A nanobody against a DUF952 domain-containing protein

The nanobody covered a patch of the target made of a short, mostly charged stretch of helix, some strand residues and neighbouring loops bearing tyrosine, glycine and proline. The target was a DUF952 domain-containing protein from the Microgenomates group.

Target sequence: MKVFHLVRKDDWEKRKDLEYYAPPSLEREGFIHCSTVGQVLATASRRFSGVTDLLILIVNSDKVPTEIVYEDLRGTGEKHPHIYGPLSREAIEKVIAFLCDKDGEFTSLPIELDKYD

Starting nanobody: QVQLQESGGGLVQAGDSLRLSCAASGRTLGIFIRGWFRQAPGKEREFVAGISWFLGSTHYADFVKGRFTISRDNVKNTVYLQMNSLKPEDTAVYYCAAGRRLSVTVTEEDYKYWGQGTQVTVSS

Folding the sequences together gives this model.
């Protein structure tokens, strides 16, 4: 099963050569924010509107040794996958660009994600 | 919320051994390091030993010099500090602490959760 993590290119570039990927949310909140494939567009539009250097990390949940909890800690009415640990390189299957349109809106998934429906 | 409860403190003689335990309860997801700090009367609290739950690595303060060993029991969610060859200068309140860093740190501020402390008194 795959889960999807959104990150800006600069934030990813700072961490891509480390043994483990550990975004700031891991220390701050204890987990990595992720989405199911069906949540990616809404999450990108809500949290990353206008961001031109957004990336999608495709995470293979079978390669994550820590817990993945589907939960709604902020009370938004929707549960999202949260990874309670850093990611090894082998857990990150692929990194793809996620482009918004000229109005800063995310209206369709990258074609590379069609196989994960 | 995470709660930490120390136990195993007491009065012993110089040269004796003592084993401290720190049990964690509550939501421990995302808590990757556990450590022991100590505070002697009139002194600042200082790092003693730490263990990373994620990396499995350990780190010890220089004054430990092989006398103390930190270990863990994942089933009981408990960390132990085995203290051997105790000296009067080891007399202190020992605190268990936990944090979200991946690697053990000696920096007190990186530990968000603290136990109440347990007294260790070493007489000559």
């Amino acid at each position: 099963m795959k889960v999807f993590h959104l990150v800006r290119k600069d934030d990813w570039e700072k961490r891509k050569d480390l043994e483990y990927y550990a975004p700031p949310s891991l220390e701050r909140e204890g987990f990595i924010h992720c989405s199911t494939v069906g949540q990616v567009l809404a999450t990108a539009s809500r949290r990353f509107s206008g961001v031109t250097d957004l990336l999608i990390l495709i995470v293979n949940s079978d390669k994550v040794p820590t817990e993945i909890v589907y939960e709604d800690l902020r009370g938004t009415g929707e549960k999202h996958p949260h990874i309670y640990g850093p990611l090894s390189r082998e857990a990150i299957e692929k990194v793809i660009a996620f482009l918004c349109d000229k109005d800063g809106e995310f209206t369709s998934l990258p074609i590379e994600l069609d196989k994960y429906d | 919320q995470v709660q930490l409860q120390e136990s195993g403190g007491g009065l012993v003689q110089a040269g004796d051994s003592l084993r401290l335990s720190c049990a964690a309860s509550g939501r421990t997801l995302g808590i990757f390091i556990r450590g022991w700090f100590r505070q002697a009367p009139g002194k600042e609290r200082e790092f003693v030993a730490g263990i990373s739950w994620f990396l499995g690595s350990t780190h010890y303060a220089d004054f430990v010099k092989g006398r103390f060993t930190i270990s863990r029991d994942n089933v009981k969610n408990t960390v132990y500090l085995q203290m051997n060859s105790l000296k009067p200068e080891d007399t202190a309140v020992y605190y268990c602490a936990a944090g979200r860093r991946l690697s053990v740190t000696v920096t007190e501020e990186d530990y968000k959760y603290w136990g109440q402390g347990t007294q260790v008194t070493v007489s000559s």

Residues are numbered sequentially along each chain, not by an antibody scheme. All structures and binding outcomes described here were computed, and none was measured. Each mutant was made from, and compared with, the best design so far, called the baseline.

1. Leucine in place of the binder's Phe32, in CDR1, weakened the modelled interaction. The phenylalanine had rested against target Leu26, Tyr84 and Gly85, whereas the mutant could not be placed reliably on the target. Leucine is hydrophobic too, but it is smaller and lacks a flat face, so it may have covered this surface less well.

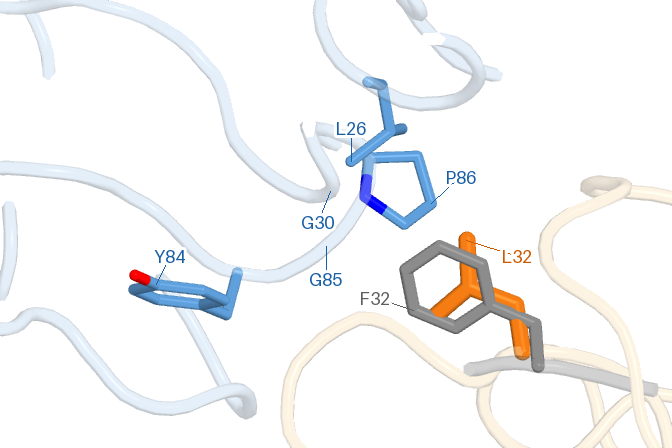
Leucine (orange) in place of binder Phe32 (gray), with target Leu26, Gly30, Tyr84, Gly85 and Pro86 in blue. Each close-up shows one of several predicted models, with close polar atoms joined by dashes; the description keeps to bonds found in a majority of the models.

2. With leucine in place of Gly30, also in CDR1, the nanobody was a far poorer predicted binder. The glycine had only grazed the target's own Gly30 and Tyr84, and no dependable arrangement emerged for the mutant. Glycine needs little room and allows unusual backbone angles, and the loop may have relied on either property.

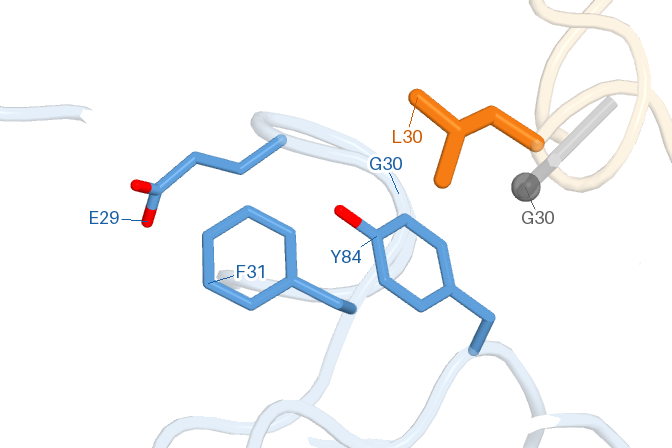
Leucine in place of binder Gly30, laid onto the baseline's pose beside target Glu29, Gly30, Phe31 and Tyr84.

3. Tyrosine in place of Arg100, in the binder's CDR3, left the modelled interaction about as strong as before. The arginine had lain against target Glu27, Glu29 and Gly30, and the tyrosine kept these neighbours while adding Arg28. However, binder Phe32 lost its packing against target Leu26, Tyr84 and Gly85. The gain in one loop may have been offset by the loss in the other, and the mutation was not kept.

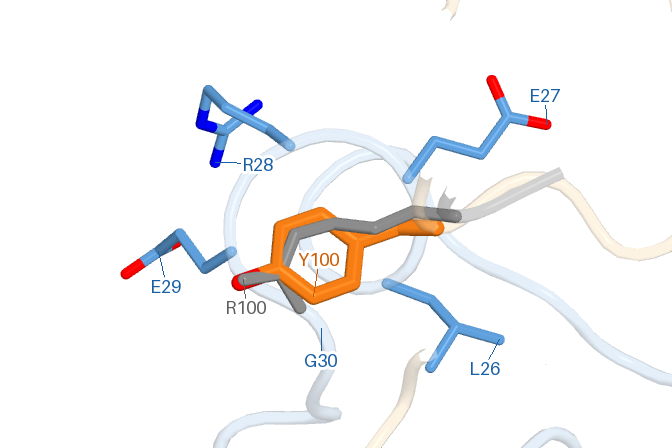
Tyrosine in place of binder Arg100, with target Glu27, Arg28, Glu29 and Gly30.

4. The mutant with methionine in place of binder Gly30 came out behind in the prediction. Its position was too uncertain to show what replaced the glycine's light contact with target Gly30 and Tyr84. The setback was smaller than with leucine, perhaps because an unbranched, flexible side chain can more easily bend out of the way.

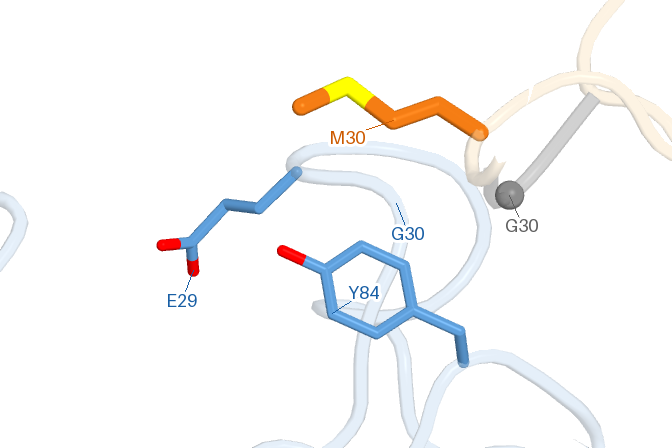
Methionine in place of binder Gly30, near target Glu29, Gly30 and Tyr84.

5. Tryptophan in place of binder Phe32 came out roughly level in the prediction. Where phenylalanine had packed against target Leu26, Tyr84 and Gly85, the larger ring merely brushed these residues and Gly30, and binder Phe54 lost contact with target Thr66. In CDR3, hydrogen bonds formed from Arg100 to the backbone of target Glu29 and from the backbone of Leu102 to target Glu27, while binder Asp110 no longer sat close to the like charge of Glu27. These polar gains may have balanced the looser packing. The starting design remained the baseline.

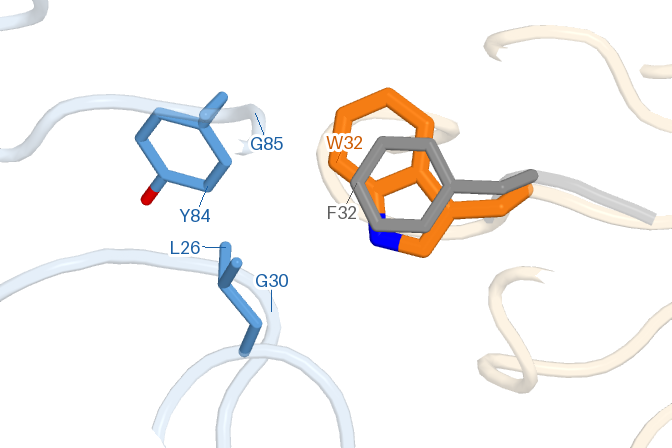
Tryptophan in place of binder Phe32, with target Leu26, Gly30, Tyr84 and Gly85.

6. Asparagine in place of binder Arg100 made the modelled interaction stronger. The shorter, neutral side chain kept contact with target Glu27 but gave up Glu29 and Gly30, so the benefit probably arose nearby. Binder Leu102 now packed against target Glu27 and formed a backbone hydrogen bond to it, binder Phe32 reached target Gly30, and the close approach of binder Asp110 to target Glu27 disappeared. The loops seemed to have settled into a better fit, and this mutant became the baseline.

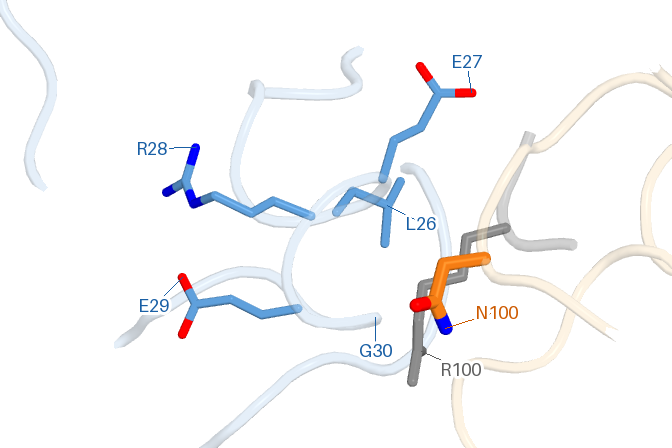
Asparagine in place of binder Arg100, alongside target residues Leu26 to Gly30.

7. Leucine in place of Arg27, in the binder's CDR1, put the design far behind in the prediction. The arginine had formed a salt bridge with target Glu71 and a hydrogen bond to target Tyr84. The mutant yielded no trustworthy complex, but a leucine side chain can make neither interaction, which was the likely cause.

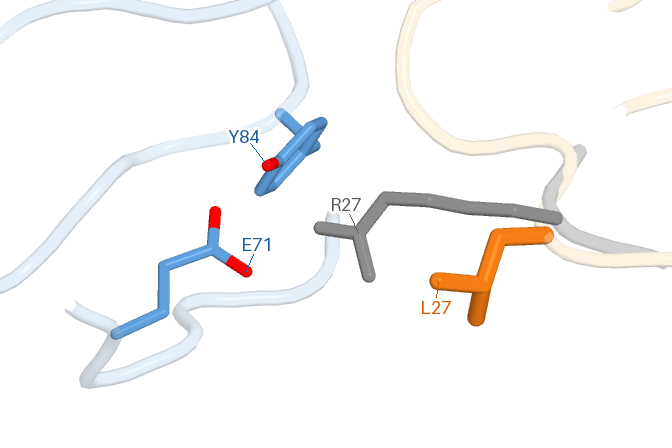
Leucine in place of binder Arg27, superimposed on the baseline's pose with target Glu71 and Tyr84.

8. Threonine in place of binder Gly30 gave a much poorer predicted binder. The glycine had skimmed target Gly30 and Tyr84, and the threonine's contacts could not be assigned with confidence. Although fairly small, threonine branches right beside the backbone, where it could have crowded the target or restricted the shape of the loop.

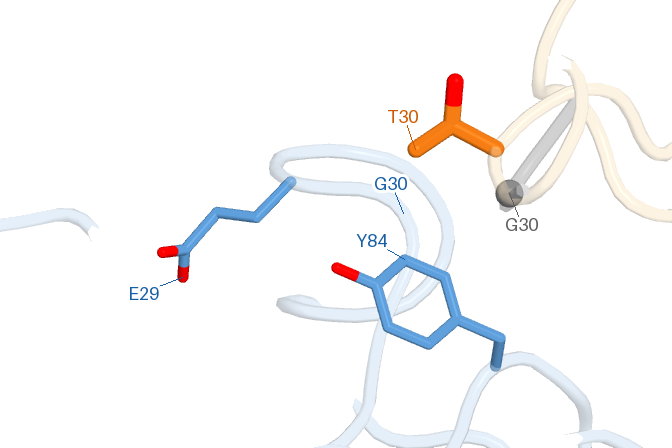
Threonine in place of binder Gly30, near target Glu29, Gly30 and Tyr84.

9. With valine in place of binder Phe32, the modelled interaction became much weaker. In this baseline the ring had spanned target Leu26, Gly30, Tyr84 and Gly85, linking the helix to a neighbouring loop. Where the mutant sat was unclear, but valine was probably too short to bridge them. This agreed with the earlier leucine result in suggesting that hydrophobicity alone was not enough here.

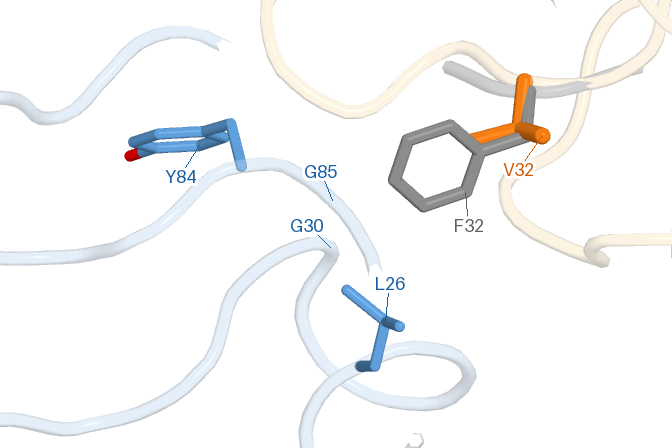
Valine in place of binder Phe32, laid onto the baseline's pose with target Leu26, Gly30, Tyr84 and Gly85.

10. Proline in place of binder Gly30 came out far behind in the prediction. There was no reliable model to compare with the glycine's faint contact with target Gly30 and Tyr84. Proline adds bulk, locks a backbone angle and removes the amide hydrogen, any of which could have disturbed a loop passing so near the target.

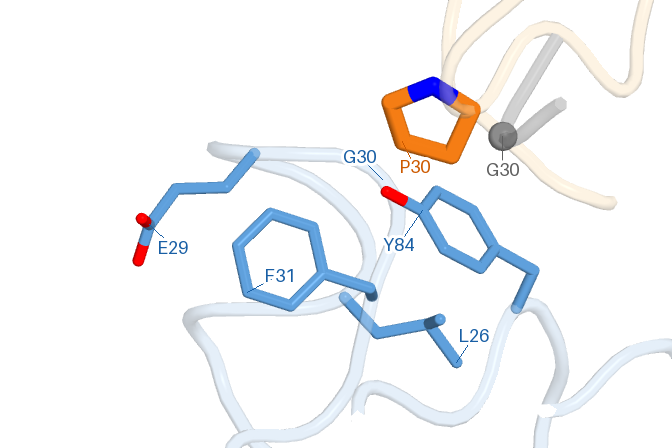
Proline in place of binder Gly30, superimposed on the baseline's pose near target Leu26, Glu29, Gly30, Phe31 and Tyr84.

11. Tyrosine in place of Leu29, in CDR1, made the nanobody a far poorer predicted binder. The leucine had nestled against target Glu67 and Tyr84, but the mutant found no well-defined placement. A longer, rigid ring tipped with a hydroxyl may not have fitted the space, although one substitution could not separate the effects of size and polarity.

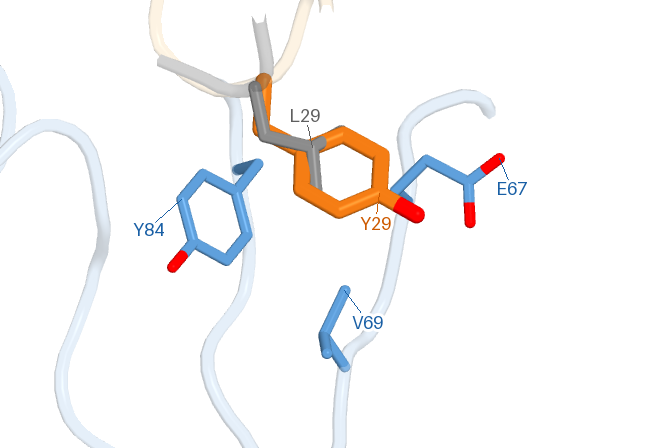
Tyrosine in place of binder Leu29, with target Glu67, Val69 and Tyr84.

12. The mutant with phenylalanine in place of Leu55, in the binder's CDR2, came out ahead in the prediction. The leucine had scarcely reached target Tyr20, whereas the phenylalanine packed against it, with no other change in contacts. The broader aromatic side chain probably offered the tyrosine ring a better partner, next to binder Phe54, which already touched it. Phe55 joined Asn100 in the new baseline.

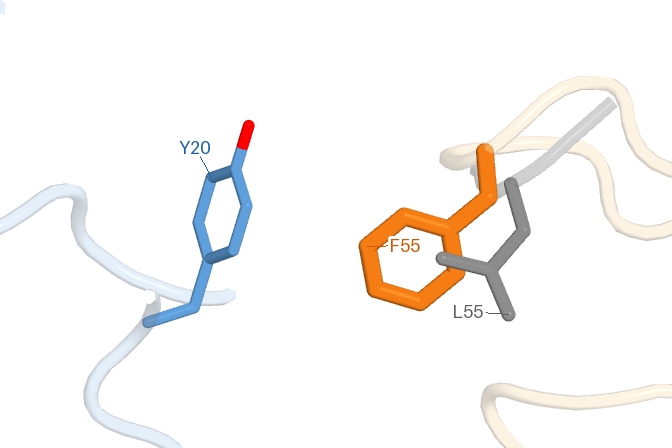
Phenylalanine in place of binder Leu55, beside target Tyr20.

13. Arginine in place of binder Asn100, a return to the starting residue, strengthened the modelled interaction. Asparagine had packed only against target Glu27. Arginine added Glu29 and Gly30, along with a hydrogen bond to the Glu29 backbone that it had lacked at the start, and the contacts gained earlier by binder Phe32 and Leu102 survived. A long, positive side chain plausibly suited this acidic stretch. The opposite exchange had been favoured before Phe55 was present, so the preference may have depended on context or reflected variability in the prediction. The new baseline carried Arg100 and Phe55.

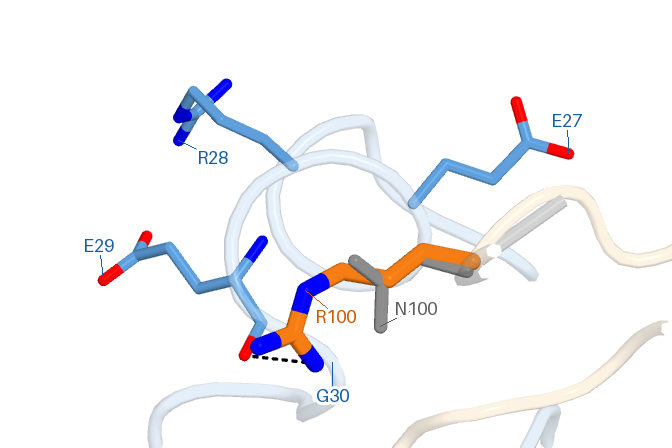
Arginine in place of binder Asn100, with target Glu27, Arg28, Glu29 and Gly30.

14. Serine in place of binder Gly30 produced a poorer predicted binder. It packed against target Gly30 and Tyr84, which glycine had only brushed. Binder Phe54 also gained contact with target Gly85, binder Phe55 reached target Pro86, and binder Arg100 formed a hydrogen bond to the backbone of target Arg28. Against this, binder Phe32 lost its packing on target Tyr84 and Gly85, and Phe54 lost target Tyr20. Even a small side chain here appeared to displace aromatic contacts worth more than those it added, and glycine was retained.

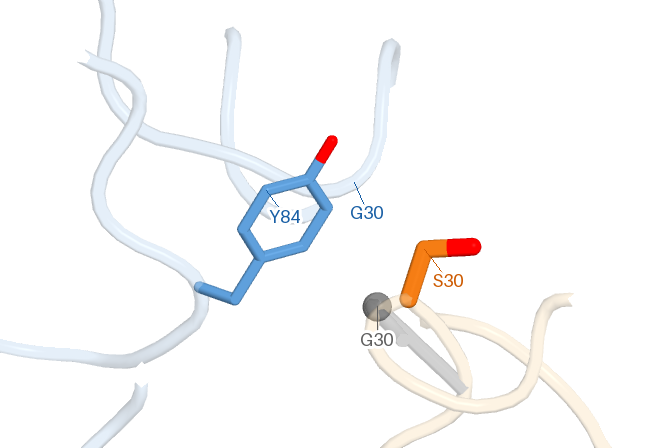
Serine in place of binder Gly30, with target Gly30 and Tyr84.

15. Tryptophan in place of binder Phe32, now with Phe55 present, came out behind in the prediction. It kept the packing against target Tyr84 and Gly85 and made a hydrogen bond to the backbone of target Leu26, but it no longer packed against Leu26 or Gly30. The new bond apparently did not make up for the poorer fit. Tryptophan had improved on phenylalanine in neither background, and the baseline stood.

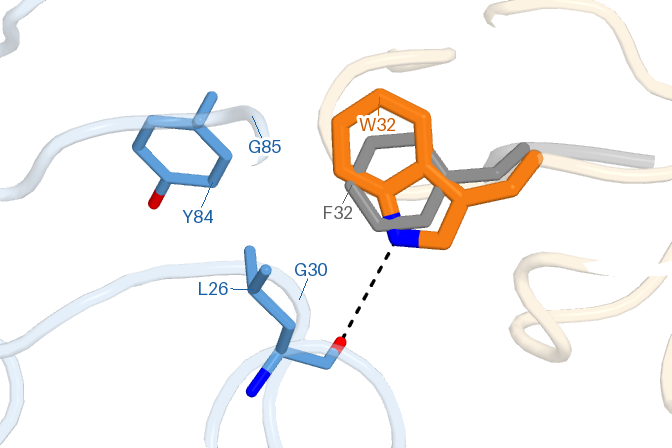
Tryptophan in place of binder Phe32, among target Leu26, Gly30, Tyr84 and Gly85.

The best design overall was mutant 13: QVQLQESGGGLVQAGDSLRLSCAASGRTLGIFIRGWFRQAPGKEREFVAGISWFFGSTHYADFVKGRFTISRDNVKNTVYLQMNSLKPEDTAVYYCAAGRRLSVTVTEEDYKYWGQGTQVTVSS

It was a far better predicted binder than the starting nanobody. Because position 100 had returned to arginine, its only difference from the start was phenylalanine in place of Leu55.

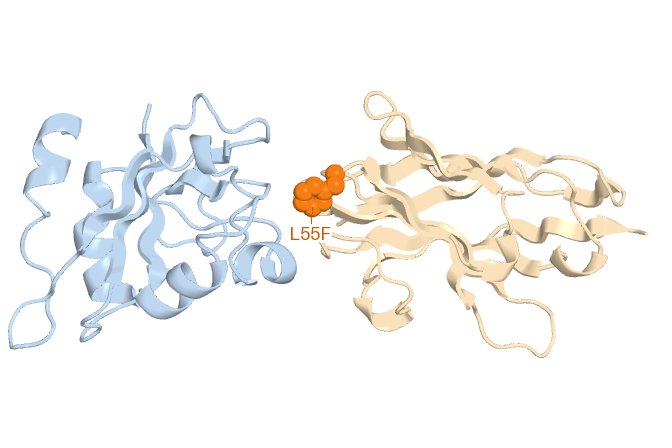
The whole final complex, with the target in pale blue, the binder in pale orange and the phenylalanine in place of Leu55 as orange spheres.

The predictions favoured a binder that engaged this target with all three CDRs. In CDR1, they favoured arginine at position 27 to meet target Glu71 and Tyr84, leucine at 29 against target Glu67 and Tyr84, glycine at 30, and phenylalanine at 32 to span target Leu26, Gly30, Tyr84 and Gly85. In CDR2, they preferred an aromatic ring at 55 against target Tyr20. Binder Phe54 and Leu102 supplied further packing, and binder Arg101 formed a salt bridge with target Glu27, though none of these was varied. Position 100 in CDR3 was more tolerant, with arginine preferred to asparagine once Phe55 was present. The changes to avoid, on these predictions, lay in CDR1: adding a side chain at 30, replacing the ring at 32 with a smaller aliphatic group, enlarging Leu29 to tyrosine, or trading the charge of Arg27 for leucine. Tryptophan at 32 offered no predicted gain.